Target, a DUF7674 domain-containing protein from Actinomycetota: MTPELHPHEPEESPDYAELVAFFGHIAYIIPGLRPVLADHLREADGEMLPHLLMTDVLEWVCRESERGMSAEAPVLFGALDRGYTDGSHAMRDLMVIAFLEHIPGFAGTVPDPTGVGPKVRAAMGPLMSAVLAEIESWRHDPSTRPRPTR

Starting antibody Fv: VH: QVQLVQSGAEVKKPGASVKVSCKASGYTSALSSMNWVRQATGQGLEWMGGMIKLNGYIGYAQKFQGRVTMTTNTAISTAYMELSSLRSEDTAVYYCVRSRPDPRYYPGYFYLDPWGQGTLVTVSS VL: QSVLTQPPSASGTPGQRVTISCSGSSSDVEDLYISWYQQLPGTAPKLLIYSNNERASGVPDRFSGSKSGTSASLAIGGLQSEDEADYYCAAAPDIYTPDWVFGGGTRLTVL

In silico complex, binder last:
Amino acid sequence: MTPELHPHEPEESPDYAELVAFFGHIAYIIPGLRPVLADHLREADGEMLPHLLMTDVLEWVCRESERGMSAEAPVLFGALDRGYTDGSHAMRDLMVIAFLEHIPGFAGTVPDPTGVGPKVRAAMGPLMSAVLAEIESWRHDPSTRPRPTR
Amino acid sequence: QVQLVQSGAEVKKPGASVKVSCKASGYTSALSSMNWVRQATGQGLEWMGGMIKLNGYIGYAQKFQGRVTMTTNTAISTAYMELSSLRSEDTAVYYCVRSRPDPRYYPGYFYLDPWGQGTLVTVSS
Amino acid sequence: QSVLTQPPSASGTPGQRVTISCSGSSSDVEDLYISWYQQLPGTAPKLLIYSNNERASGVPDRFSGSKSGTSASLAIGGLQSEDEADYYCAAAPDIYTPDWVFGGGTRLTVL
């Protein structure tokens, strides 16, 4: 499967600043994500790379679900639903491309050898769950994808 | 900086198994995989298999399917490759190597960095 | 199975420019991103070029990579004796499954 490439937002843009603020916010209110952010920044020489960091957040969720979902996971999913609702197009794209499309088992093509995907889905908030169902229907049968009005 | 340190050289008899360890220091992206690559003396690089960090998926090269097992112990940041039913043609240097996505693009172009120092496995009767 | 083909050897004299090719049999190279590795005698391979044309940290700018159609190339300008090594191309896999392919390697001799 050939992946779709997505350049990250330019560092000077307001959209990049929004993403920085979002990651700062979730790391502040979710202590378990602070090591995830710290490790990311160390690997990237202090630069925040939103698409890589968001997938690292998904990995954190996968590990939480394997250990029995902690109280921090609902806080994260609440923040994701709010970010999707209130955020820019860049925020919504980030959540789709770097989180939802990498959930193990996504669209029947992302491997899920340990069965973690259903556990992640069960913990998701209502908006992320609805978005996931929609994008999977498009991947499974592209003819059902809504056409954009231009 | 991430470093990969492998276990020491091994001498084995035909029919035995070998288990090589690879300890990682430092952080890796969820999209990274840990890979095993071998090289017989004077020969090229041969990919044996890899495990993706995010979901634990393991792909084995067809040539080694059924003889190779890749596992991890995350508590000590260590990956293992076990090769069974050894033959003399399995004599090689075995490398662990991390894949990484290109940080400028997502989901990106992958490349192999860093490499472990290599573990010589000699299979002799 | 995907195959990446390299010439088994290459040579040049100091100061010259040498290229090493990496060819796929079909769409393998066209759809994939190539990385190049240098292996000095007795050492582990070392990343040289990633994403077809990006130099790894610390790699001199006389090393360059390119890709056109089903063929990728590594170019070494201003050849130096320390460039004598084995060079491998490899294709980056699908993001969801690891499935690496290496070229057969090219032994570069500096005369």

Numbering runs sequentially along each chain. The site has an acidic side, where target Asp39, Glu43, Asp56 and Glu59 meet heavy-chain CDR-H1 and CDR-H2. A more hydrophobic patch of target His51, Leu52, Ile97, Ala98 and His102 receives CDR-H3, and a target loop carrying Val110 and Pro111 meets CDR-H2 and CDR-L3. All structures and outcomes here are computed predictions, and nothing has been measured.

Round 1 makes light-chain Tyr96Leu, which the calculation strongly disfavors relative to the starting design. The CDR-L3 tyrosine rests against target His102 and Val110, whereas the leucine variant cannot be placed reliably. A shorter, branched side chain probably cannot replace the ring on this surface. The starting design remains the incumbent.

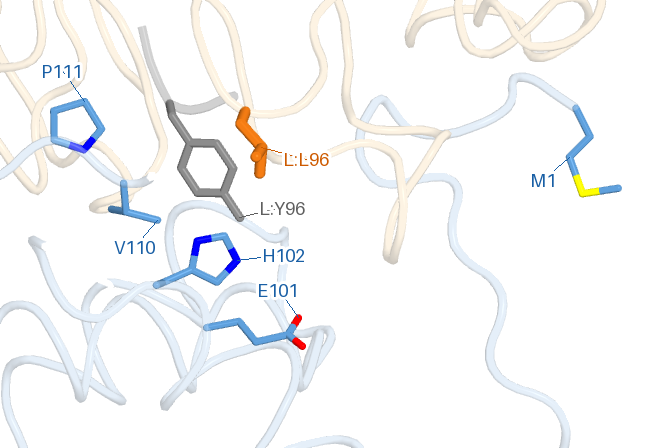
Light-chain Tyr96Leu near target His102, Val110 and Pro111, with the old side chain gray, the new one orange and target residues blue. Here and below, any dashes link polar atoms that lie close in one sampled model; a bond that most other predictions lack is treated as absent in the text.

Round 2 pairs heavy-chain Ala30Arg and Gly56Tyr, and the variant is far less likely to bind, by the model. Heavy-chain Ala30 sits against target Thr55, Asp56 and Glu59, its backbone hydrogen-bonded to the aspartate, while the CDR-H2 glycine only grazes target Pro113. No dependable pose emerges. Arginine suits the local charge, but either large replacement may lack room.

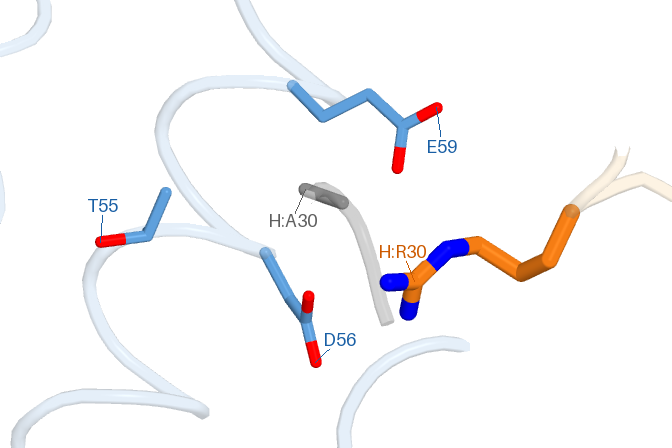
Heavy-chain Ala30Arg, laid onto the earlier pose, beside target Thr55, Asp56 and Glu59.

In round 3, heavy-chain Leu54Ser with Tyr105Trp is predicted to weaken binding sharply. The CDR-H2 leucine lies against target Leu58 and Glu59, and the CDR-H3 tyrosine against target Pro7. The variant's placement is too uncertain to read. Serine gives up hydrophobic surface and tryptophan adds bulk, and either could be responsible.

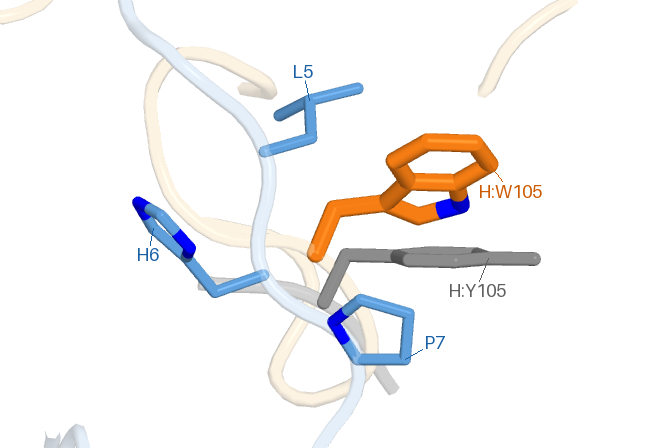
Heavy-chain Tyr105Trp, laid onto the earlier pose, beside target Leu5, His6 and Pro7.

Round 4 combines heavy-chain Arg104Ser and Pro107Asp, and outperforms the incumbent in silico. The arginine only brushes target Pro7 and His8, and the serine similarly brushes target His51. The proline packs against target Pro3, Glu4 and Leu5, while the aspartate has no consistent partner. The pose shifts, bringing heavy-chain Arg100, Pro103 and Tyr105 against target Glu43, Leu5 and His51, respectively. CDR-H3 may be settling differently, though neither mutation can be credited alone. Both carry forward.

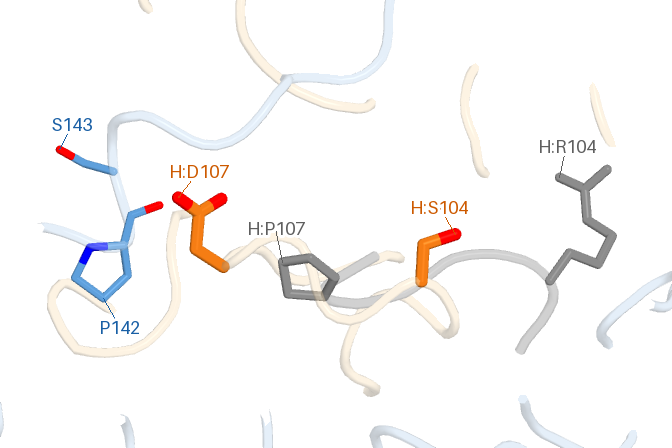
Heavy-chain Arg104Ser and Pro107Asp with target Pro142 and Ser143, the old binder laid onto the new pose.

Round 5 tries light-chain Ala56Lys, which underperforms the new incumbent in silico. Neither side chain at this CDR-L2 position holds a target contact, yet the pose moves. Heavy-chain Arg98 loses its salt bridge to target Glu43, and heavy-chain Lys53 approaches the like-charged target Arg63. These indirect changes may account for the loss, and the mutation is dropped.

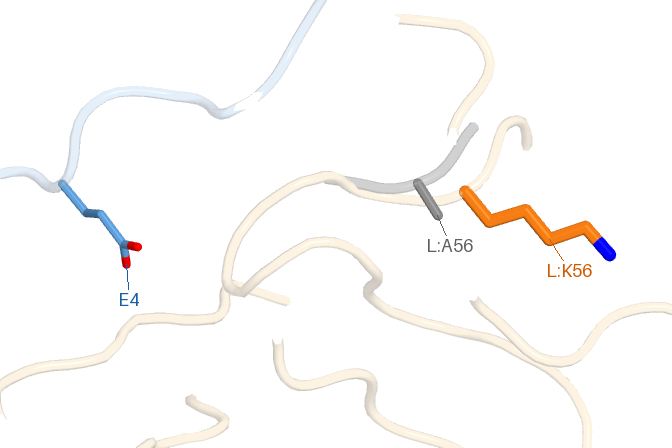
Light-chain Ala56Lys with target Glu4.

Round 6 introduces heavy-chain Tyr106Ile and light-chain Asp94Glu, a pair predicted to strengthen binding. In the incumbent, the tyrosine no longer keeps a consistent hold on the target. Isoleucine packs against target His51, Leu52, Ala98 and His102, suggesting that a compact aliphatic group suits this patch. Light-chain position 94 has no stable contact before or after. As the pose shifts, heavy-chain Asp107 gains a salt bridge to target Arg150, and heavy-chain Tyr105 leaves target His51 and Ile97. The two mutations' effects cannot be separated, and both join the incumbent.

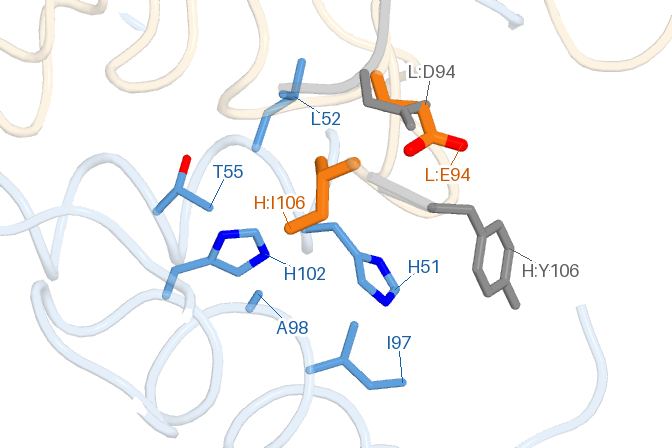
Heavy-chain Tyr106Ile and light-chain Asp94Glu with target His51, Leu52, Ala98 and His102, the old binder laid onto the new pose.

Round 7 tests heavy-chain Leu54His, and the model finds it much less likely to bind. Histidine stays against target Glu59 and hydrogen-bonds to the backbone of target His102. However, leucine's packing on target Leu58 and its backbone hydrogen bond to target Arg63 disappear, and heavy-chain Lys53 ends up near that arginine. The new polar contact apparently does not repay the lost hydrophobic fit, and leucine stays.

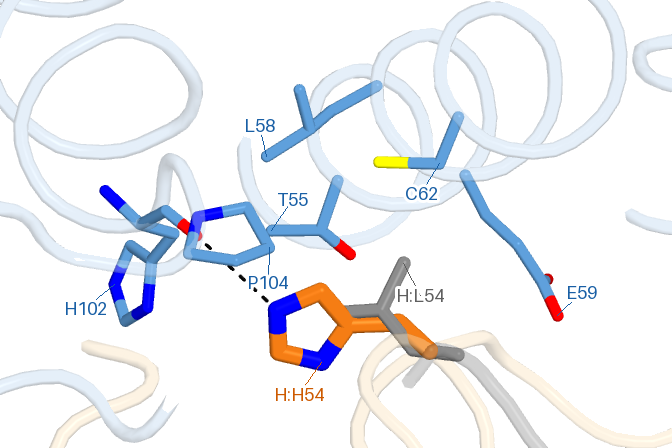
Heavy-chain Leu54His among target Leu58, Glu59, Cys62 and His102.

Heavy-chain Ser29Leu and Leu31Phe, made together in round 8, are heavily disfavored by the calculation. In the incumbent's CDR-H1, the serine backbone hydrogen-bonds to target Glu43 and the leucine touches target Thr55. The variant has no trustworthy pose. Enlarging two residues so close to the target helices may crowd the loop.

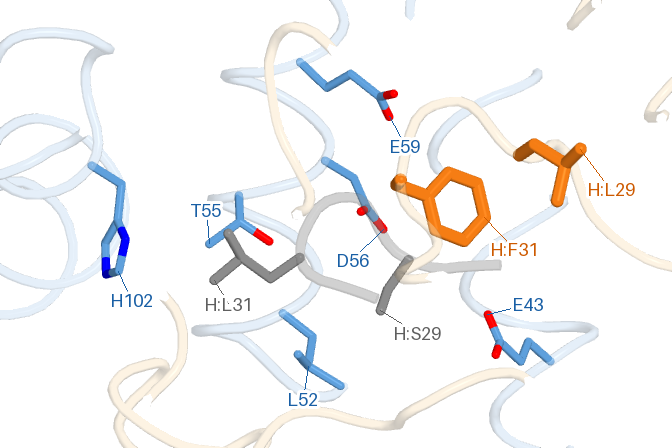
Heavy-chain Ser29Leu and Leu31Phe, laid onto the earlier pose, near target Glu43, Leu52 and Thr55.

Round 9 makes heavy-chain Tyr105Phe and light-chain Tyr96Met, and binding is predicted to weaken. Neither ring at heavy-chain position 105 engages the target steadily. Light-chain Tyr96 hydrogen-bonds to target His102 and packs against it, Val110 and Pro111, whereas methionine only skims the first two. The salt bridge from heavy-chain Asp107 to target Arg150 also goes. The contacts point toward the light-chain mutation without isolating it, and neither is kept.

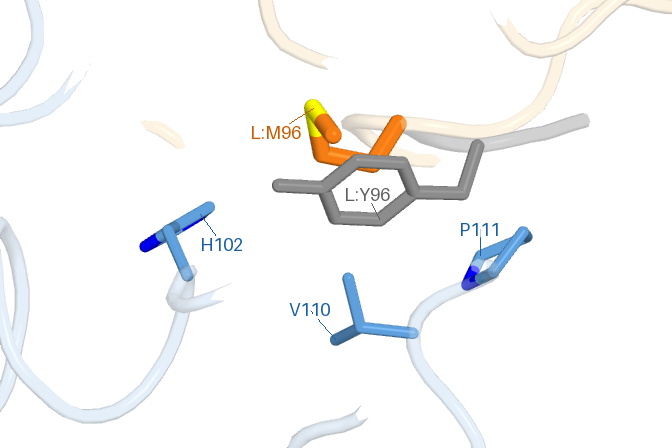
Light-chain Tyr96Met beside target His102, Val110 and Pro111.

In round 10, light-chain Tyr96Pro underperforms by a wide margin in silico. Proline retains packing on target Val110 and Pro111 but loses both the packing and the hydrogen bond to target His102, which heavy-chain Leu31 now touches. Taken with the leucine and methionine variants, this suggests that hydrophobicity is not enough and that tyrosine's reach and hydroxyl matter.

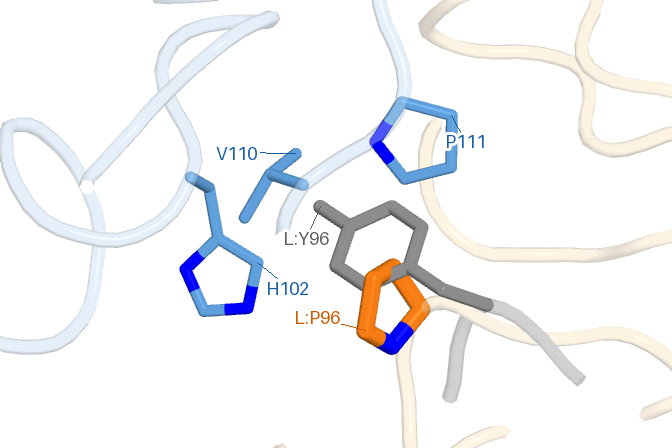
Light-chain Tyr96Pro beside target His102, Val110 and Pro111.

Round 11, heavy-chain Ser29Asn, leaves predicted binding about unchanged. Serine's backbone hydrogen bond to target Glu43 gives way, in a shifted pose, to hydrogen bonds with target Thr55, Asp56 and the Leu52 backbone, plus packing on that leucine. The new polar contacts may only offset the lost bond and the cost of shedding water. The incumbent keeps serine.

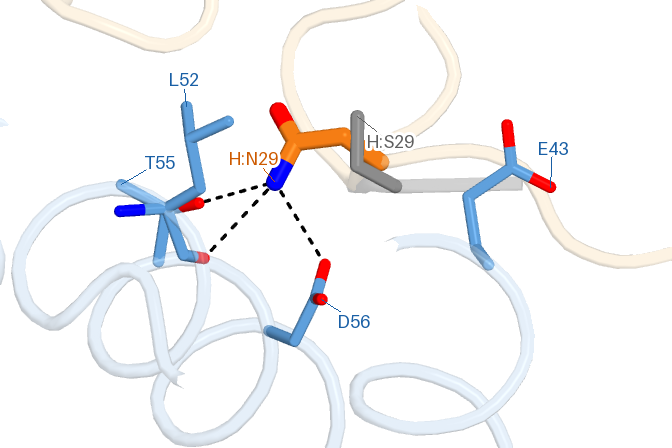
Heavy-chain Ser29Asn with target Glu43, Leu52, Thr55 and Asp56.

Round 12 pairs heavy-chain Leu54Asn with Tyr57Trp and is predicted to weaken binding greatly. Asparagine hydrogen-bonds to target Glu59 but loses leucine's contacts with target Leu58 and Arg63. Tryptophan lies on target Pro111 as tyrosine does. The pose moves, and heavy-chain Tyr27, Ala30 and Lys53 each lose some packing. Tryptophan may contribute, but the result fits the serine and histidine variants, in which a polar residue also replaces this leucine.

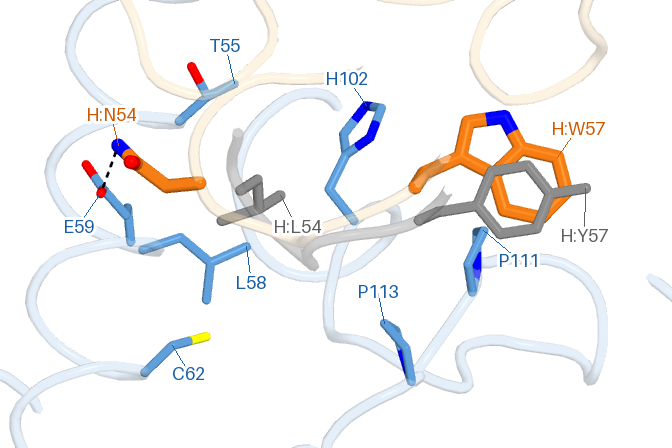
Heavy-chain Leu54Asn and Tyr57Trp near target Leu58, Glu59, Pro111 and Pro113.

With heavy-chain Tyr27Asp and Pro103Asp, the round 13 variant is far less likely to bind, by the model. The tyrosine lies across target Asp39, Glu43 and Asp56, hydrogen-bonding to the last, and the proline rests on target Leu52. The model cannot settle on a pose for the variant. Plausibly, one aspartate is repelled by the acidic cluster, and the other puts a charge against a hydrophobic side chain.

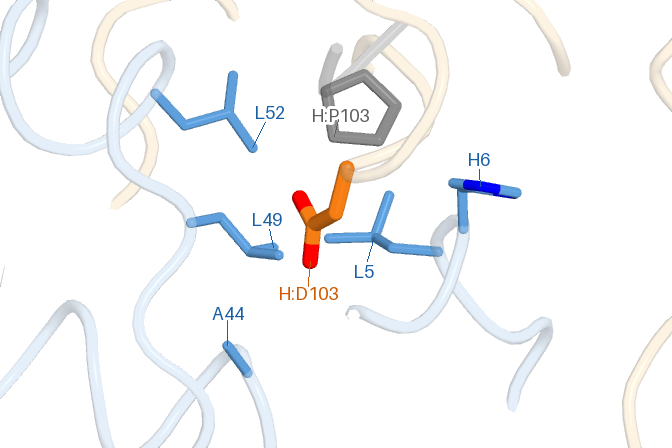
Heavy-chain Pro103Asp, laid onto the earlier pose, near target Leu5, Leu49 and Leu52.

Round 14 tries heavy-chain Leu31Phe with Pro101Asn, a combination the calculation strongly disfavors. The leucine contacts target Thr55 and the proline target Leu52, but their replacements cannot be located with confidence. Both variants carrying this phenylalanine fare poorly, which hints at limited room, though it is never tested alone. Losing proline could also loosen CDR-H3.

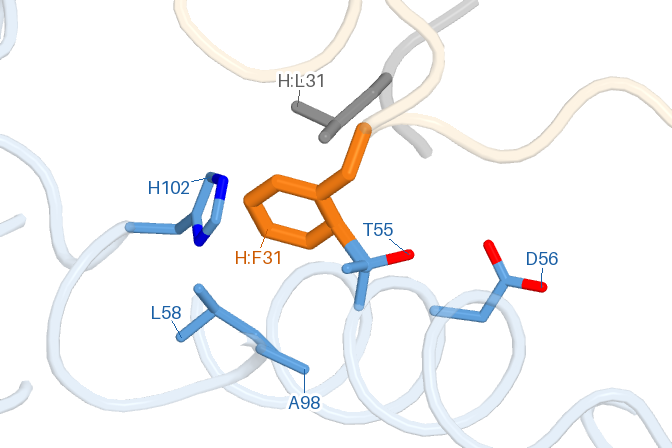
Heavy-chain Leu31Phe among target Thr55, Leu58, Ala98 and His102.

Round 15 makes light-chain Ala56Tyr, and the calculation favors it over the incumbent. Like alanine and lysine at this position, tyrosine forms no persistent contact with the target, so the contacts do not explain the gain. The mutation is kept.

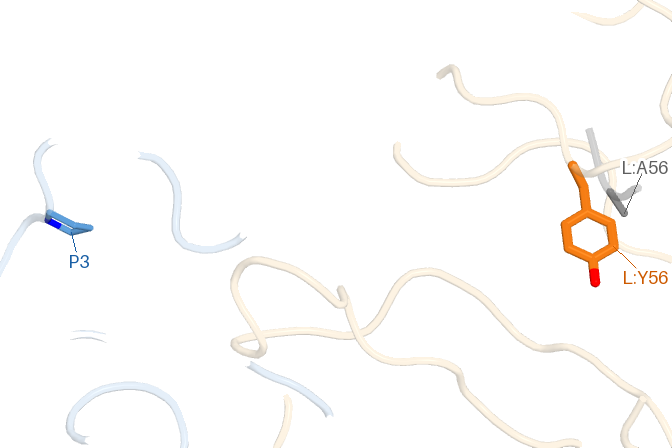
Light-chain Ala56Tyr with target Pro3.

The best design is the round 15 variant, carrying heavy-chain Arg104Ser, Tyr106Ile and Pro107Asp with light-chain Ala56Tyr and Asp94Glu. By the model, it is far more likely to bind than the starting design, and its interface is predicted with confidence.

Final sequence: VH: QVQLVQSGAEVKKPGASVKVSCKASGYTSALSSMNWVRQATGQGLEWMGGMIKLNGYIGYAQKFQGRVTMTTNTAISTAYMELSSLRSEDTAVYYCVRSRPDPSYIDGYFYLDPWGQGTLVTVSS VL: QSVLTQPPSASGTPGQRVTISCSGSSSDVEDLYISWYQQLPGTAPKLLIYSNNERYSGVPDRFSGSKSGTSASLAIGGLQSEDEADYYCAAAPEIYTPDWVFGGGTRLTVL

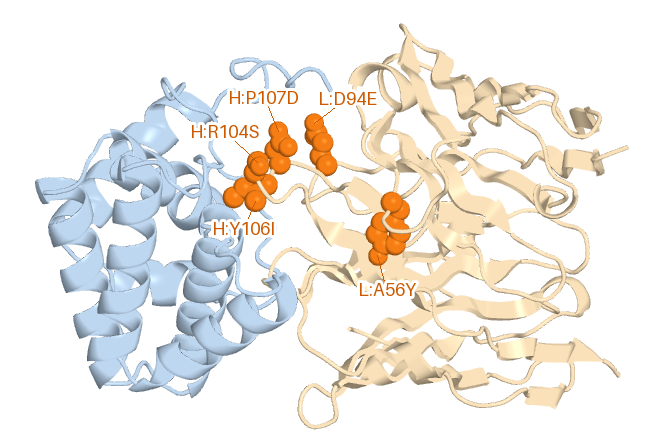
The final complex, with the target pale blue, the binder pale orange and side chains that differ from the start as orange spheres.

On the target's acidic side, the predictions favor keeping heavy-chain Tyr27, hydrogen-bonded to target Asp56, and heavy-chain Lys53, paired with target Glu59, along with a small residue at heavy-chain position 30 and leucine at 31. Nonpolar side chains cover the hydrophobic surfaces: heavy-chain Leu54 on target Leu58, heavy-chain Pro101 and Pro103 on target Leu52, and heavy-chain Ile106 among target His51, Ile97, Ala98 and His102. Light-chain position 96 favors tyrosine, spanning target His102, Val110 and Pro111. Acidic residues at heavy-chain 107 and light-chain 94 both pair with target Arg150 in the final model.

Single mutations give the clearest support for retaining heavy-chain Leu54 and light-chain Tyr96, and they favor tyrosine and disfavor lysine at light-chain 56. Paired mutations argue, less specifically, against added bulk in CDR-H1 and against acidic residues facing the target's acidic cluster or its Leu52. Extra hydrogen bonds alone bring no predicted gain, least of all when they replace hydrophobic packing.